# Minibinder variants against a ketosteroid isomerase-like protein

The site on this bacterial ketosteroid isomerase-like protein posed a problem of mixed chemistry. Its largely helical surface combined aromatic and aliphatic side chains, which favor burial, with amides and charged groups, which need polar partners once water is displaced.

Target sequence: MTASHADAQATNLEAVQRYAAAWQSGDRAALADCYHDDFTLHYFGDNAFAGDHVGKQAALTTLAKFSALTNRKLLSIVDVMAGPARATIIARESFERGGQRAEFERVLVYTVRDGKLHECWVLDGDRAGVDRFLAA

Starting binder sequence: VSEEELEGRMREAIVQETAEKLEALEVKYEAKLAVLRAKASGDEDPEFQAKKAVLRAKNMKKVAPLMKVLFQYMNF

Folding the sequences together gives this model.
Amino acid sequence: MTASHADAQATNLEAVQRYAAAWQSGDRAALADCYHDDFTLHYFGDNAFAGDHVGKQAALTTLAKFSALTNRKLLSIVDVMAGPARATIIARESFERGGQRAEFERVLVYTVRDGKLHECWVLDGDRAGVDRFLAA
Amino acid sequence: VSEEELEGRMREAIVQETAEKLEALEVKYEAKLAVLRAKASGDEDPEFQAKKAVLRAKNMKKVAPLMKVLFQYMNF
């Protein structure tokens, strides 16, 4: 690992550690401050949220709609990791909708720019289960 | 309709209304930006960059309180 790679890895780790800590504490001002203005959300599956949501406003609007629909809650941060190119948070969440409850493990892959979260790919361990919840 | 269902519908409605306001602001911002870009000698034009920064700052003053509303309903 080169010195520039070690610097990038440290910057990436710091960004996702700060985000994970704010997420666990529920400090919404700190959470809001973690996102780059150009933040892009990449969501997958066969559902109304799938696609590339470019820009902090569009991406966070999509996340807010998702959260309102699913009443999702953080159960645990399983792990926080970073390399020189990307960083990752593995989290477990619960979803509740229409009297139904389920738990899902999410793998959140990030890039970092200027010390802030720039992109996120949301990878679900149970893609079909999440799609069914969102379609209901 | 249960109390939980009413609360859920209210969360969805508030977020949807806020998102519609944010989208309207974005449409206005992009229209103004397009006018500035059409007058510029390219994206690297210093006058264009200066005017774009002012326009963005004005738009962010309107966007910020609406984003605050969204953050109340985000569980991230």

The binder had 76 residues, forming two helices and a terminal loop. Each mutant was compared with the parent sequence, meaning the best design up to that point. All structures were predicted, and the binding outcomes were computed from them rather than measured.

1. G8D, in helix 1, gave a much higher predicted affinity. Glycine had made no steady contact, whereas aspartate hydrogen-bonded to target Asn71 and formed a salt bridge with target Lys73. Binder Glu4 also paired with that lysine, suggesting that an acidic patch suited this edge of the site. The replacement was carried forward.

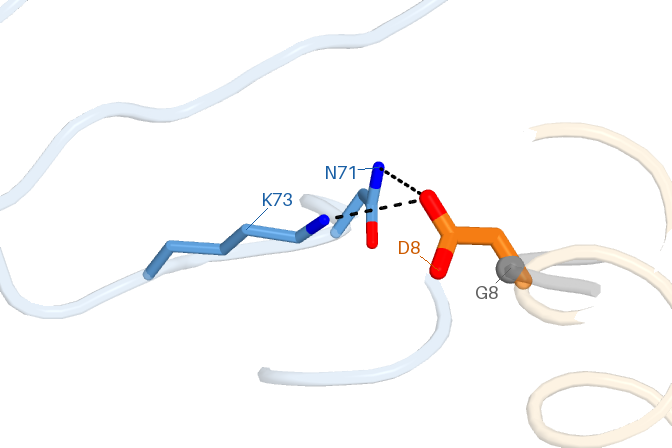
G8D near target Asn71 and Lys73 (blue), with the old residue in gray overlaid on the new pose and the new side chain in orange. The close-ups each come from a single predicted structure, whose polar contacts are dashed; only those that persist from model to model count as bonds in the text.

2. With E12D/F76Y, predicted affinity was much lower. In helix 1, Glu12 had rested against target Ala68, which the shorter aspartate only grazed. At the binder's terminus, tyrosine lost Phe76's contact with target Tyr35 and its backbone hydrogen bonds to target Trp23 and Arg72. The added hydroxyl may have fitted poorly, although either replacement could have been responsible.

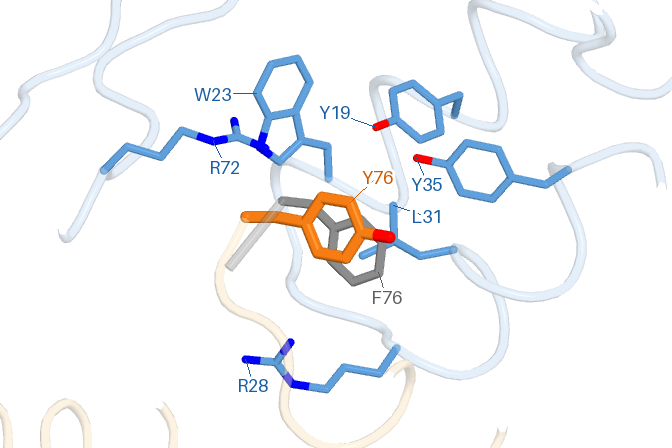
F76Y among target Trp23, Leu31, Tyr35 and Arg72.

3. L25Q/Q72R lowered predicted affinity. Position 25 in helix 1 had no steady target contact before or after, and position 72 in helix 2 kept its backbone hydrogen bond to target Arg28. These contacts did not explain the decline, though elsewhere binder Asp8 lost its bond to target Asn71.

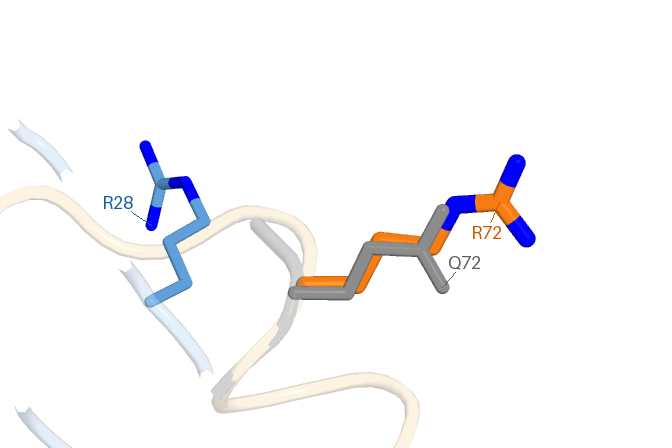
Q72R beside target Arg28.

4. The terminal replacement F76P led to lower predicted affinity. Proline lay against target Tyr19, Trp23 and Leu31, but gave up phenylalanine's contact with target Tyr35 and backbone bond to Trp23. The salt bridges to target Lys73 also disappeared, so the small, constrained ring may have altered how the binder sat.

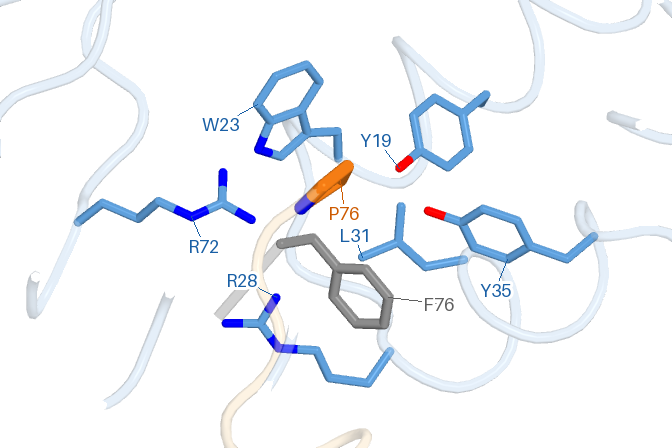
F76P with target Tyr19, Trp23, Leu31 and Tyr35.

5. For E12N/E20W, both in helix 1, predicted affinity was much higher. Asn12 preserved glutamate's packing against target Ala68 and added a hydrogen bond to target Asn71, while neither residue at position 20 steadily touched the target. Pairing of the amides was a plausible cause, but was not tested alone. Both replacements entered the parent sequence.

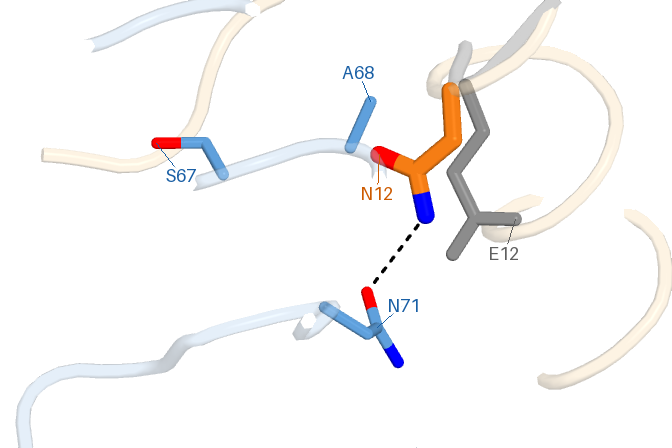
E12N alongside target Ser67, Ala68 and Asn71.

6. N12H/F76S sent predicted affinity far lower, and the binder could not be placed reliably. In the parent sequence, Asn12 had bonded to target Asn71, and Phe76 had nestled among target Trp23, Leu31 and Tyr35. Serine probably left that hydrophobic space unfilled, and histidine may have disrupted the amide pairing.

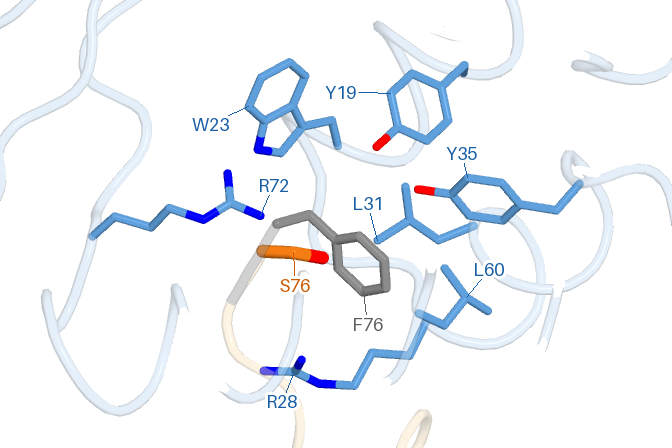
F76S shown with target Trp23, Leu31 and Tyr35.

7. The E4P/L70K mutant had much lower predicted affinity and no dependable binding geometry. Glu4 in helix 1 had paired with target Lys73, while Leu70 in helix 2 had covered target Leu60 and Ala64. Proline removed an acid and lysine brought charge to a nonpolar contact, either of which could have been costly.

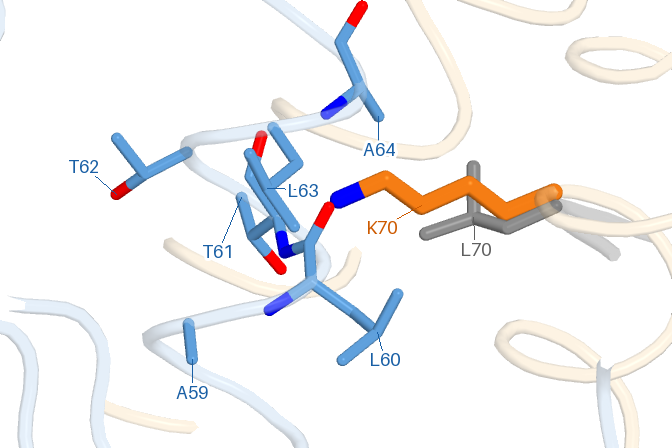
L70K overlaid on the parent pose, near target Leu60, Leu63 and Ala64.

8. E26F/Q72E left predicted affinity essentially unchanged. Phe26 in helix 1 leaned on target Gln57 and Ala58, which glutamate had only brushed, and position 72 retained its backbone bond to target Arg28. Losses elsewhere, including binder Phe71's bond to that arginine, may have offset the new packing. Neither replacement was kept.

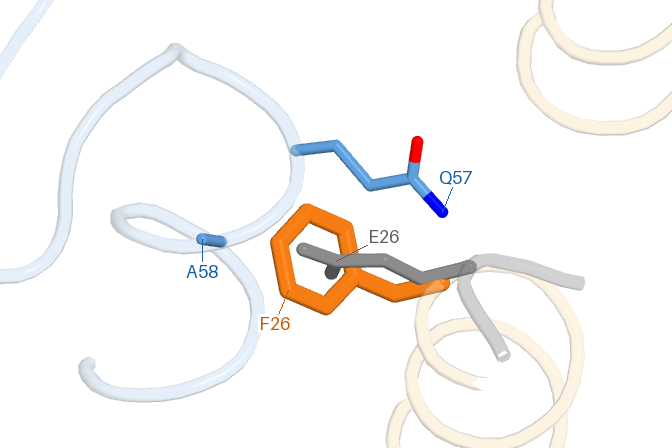
E26F next to target Gln57 and Ala58.

9. Under D8L/F71L, predicted affinity was far lower. Leu8 still touched target Asn71 but could supply neither aspartate's hydrogen bond nor its salt bridge. In helix 2, Phe71 had spanned target Leu31, Ala32, Tyr35, Lys56 and Leu60, whereas leucine reached only Ala32. Both the polar and the packing losses probably contributed.

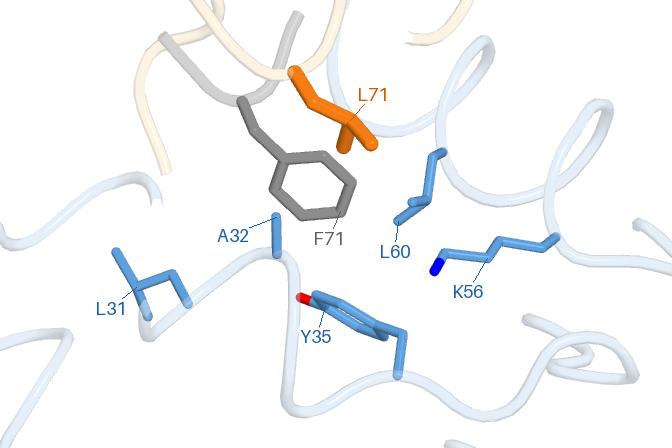
F71L amid target Leu31, Ala32, Tyr35, Lys56 and Leu60.

10. L22H/V63K produced much lower predicted affinity, with the binder's placement left uncertain. Leu22 in helix 1 and Val63 in helix 2 had both pressed against target Gln57, which also bonded to the Leu22 backbone. Polar side chains here may have disturbed that arrangement or the packing between the binder's helices.

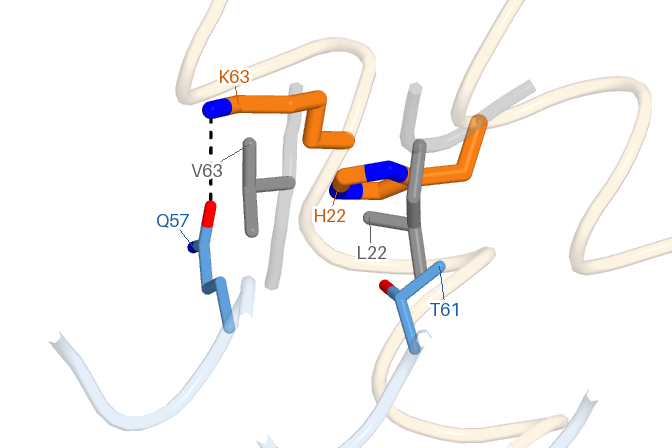
L22H/V63K with target Gln57 and Thr61.

11. After E4I/L70Y, predicted affinity was lower. Isoleucine abolished Glu4's salt bridge to target Lys73. Tyr70 kept leucine's contact with target Ala64, exchanged target Leu60 for Leu63 and hydrogen-bonded to target Ser67. That new bond apparently did not make up for the losses, which included binder Asn12's bond to target Asn71.

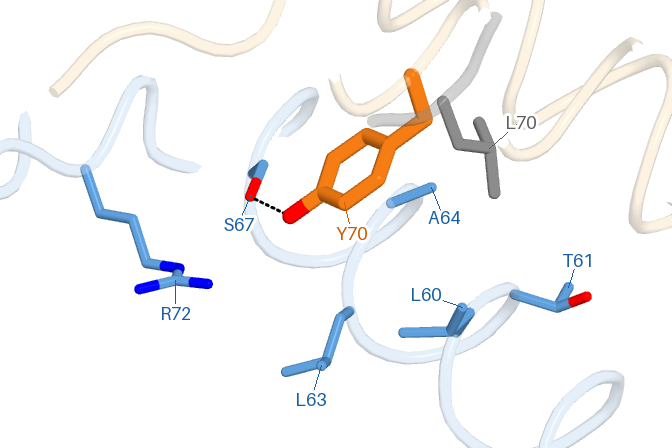
L70Y near target Leu60, Leu63, Ala64 and Ser67.

12. M74I, in the terminal loop, lowered predicted affinity. Like methionine, isoleucine touched target Leu63 and Ala64 and bonded through its backbone to target Arg28, so its own contacts offered no explanation. Neighboring binder Asn75 stopped packing against target Arg72, hinting that a branched side chain shifted the loop.

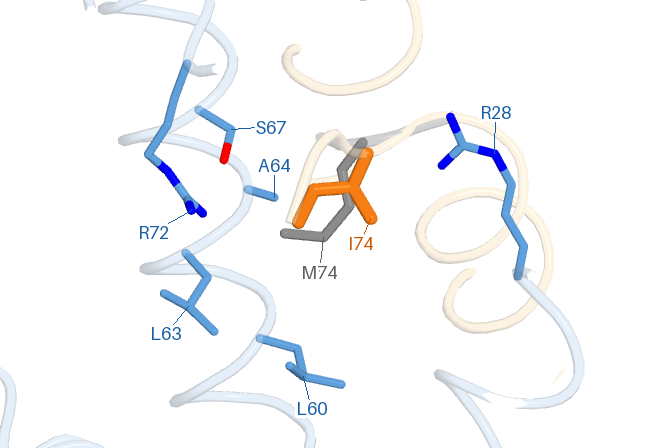
M74I with target Arg28, Leu63, Ala64 and Arg72.

13. Predicted affinity for E23K/F76W was much lower. Glu23 in helix 1 had touched target Thr61 and formed a salt bridge with target Lys65, while lysine made no lasting contact. Tryptophan retained all of Phe76's partners. Charge reversal was thus the more visible explanation, although a penalty from the larger ring could not be excluded.

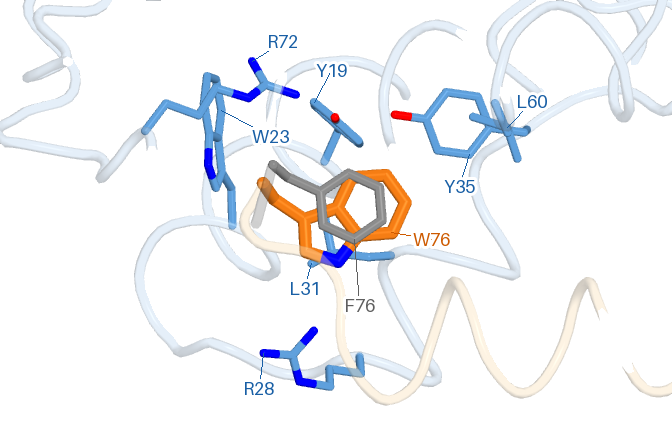
F76W among target Trp23, Leu31 and Tyr35.

14. F71S/Q72M, in helix 2, resulted in lower predicted affinity. Serine merely skimmed target Arg28 and Ala32, where phenylalanine had packed broadly, and both replaced positions lost their backbone bonds to Arg28. Binder Tyr73 and Asn75 bonded to that arginine instead, perhaps softening the loss of the ring.

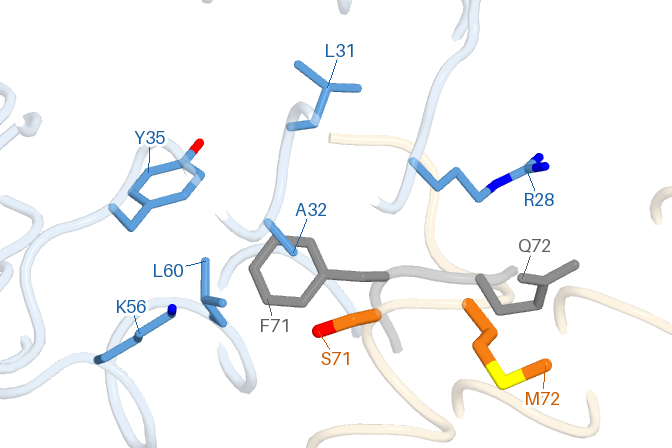
F71S/Q72M near target Arg28, Ala32, Tyr35 and Leu60.

15. With E26G/M67I, predicted affinity was higher. Gly26, like glutamate, made only glancing contact. In helix 2, Ile67 kept methionine's packing against target Lys56 and Leu60 but released target Gln57, which gained a hydrogen bond from binder Asn59. That bond had also appeared in mutant 8 without benefit, so the cause remained unclear. Both replacements were carried forward.

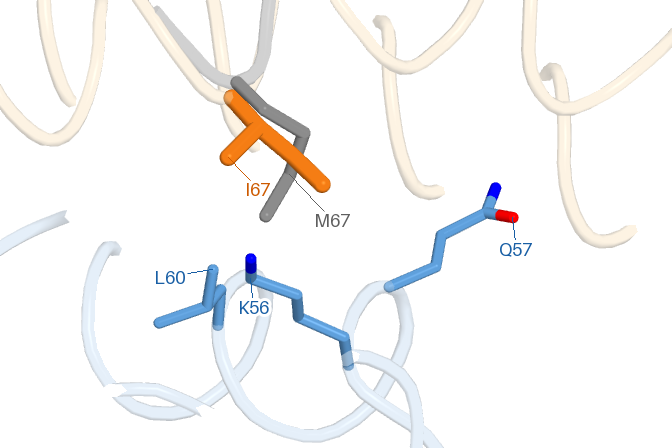
M67I beside target Lys56, Gln57 and Leu60.

16. E23F/G26A, in helix 1, gave far lower predicted affinity and no trustworthy model of the complex. Phenylalanine could not reproduce Glu23's salt bridge to target Lys65. Since Gly26 had scarcely reached target Gln57, the missing charge seemed the likelier cause, though the replacements were not separated.

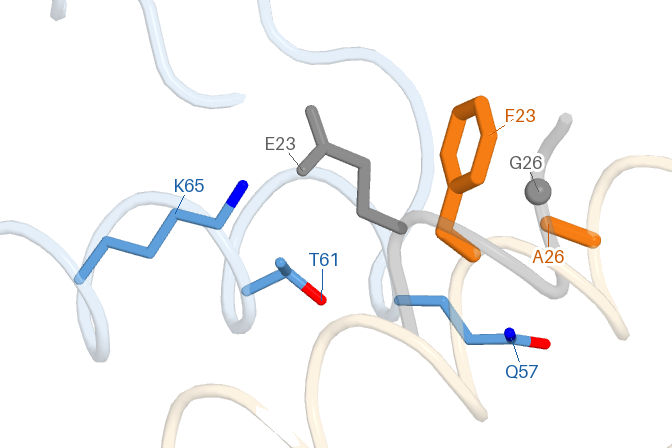
E23F/G26A with target Gln57, Thr61 and Lys65.

The best design overall was mutant 15, which carried G8D/E12N/E20W/E26G/M67I. Its predicted affinity was much higher than that of the starting binder, and its interface was modelled with confidence.

Final binder sequence: VSEEELEDRMRNAIVQETAWKLEALGVKYEAKLAVLRAKASGDEDPEFQAKKAVLRAKNMKKVAPLIKVLFQYMNF

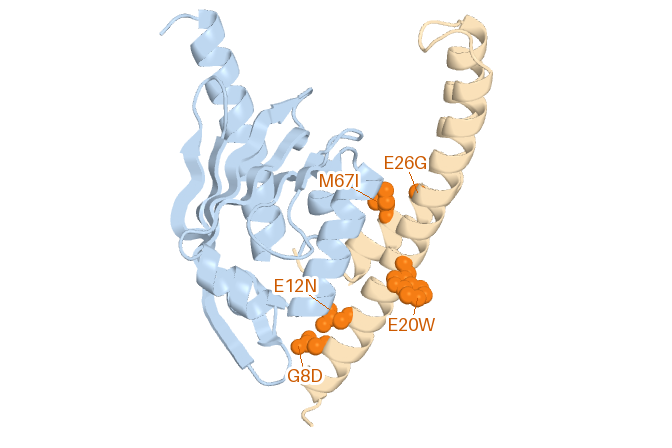
The final complex, with the target in pale blue, the binder in pale orange and the side chains that differ from the start as orange spheres.

Along binder helix 1, the predictions favored complementary polar groups: acids at positions 4 and 8 facing target Lys73, an amide at 12 facing target Asn71, and an acid at 23 facing target Lys65. Of these, only Asp8 was supported by a single replacement.

Elsewhere they favored hydrophobic side chains on the binder. Aliphatic residues at 22 and 63 flanked target Gln57, those at 67 and 70 covered target Leu60, and unbranched methionine at 74 lay over target Leu63 and Ala64. Phenylalanines at 71 and 76 filled the region around target Leu31 and Tyr35, while the nearby binder backbone bonded to target Trp23, Arg28 and Arg72.

The predictions disfavored isoleucine at binder position 74 and proline at 76. On the less direct evidence of paired replacements, they also argued against removing the acids at 4, 8 and 23, putting polar or charged groups at 22, 63 or 70, shrinking Phe71, or exchanging Phe76 even for another aromatic residue.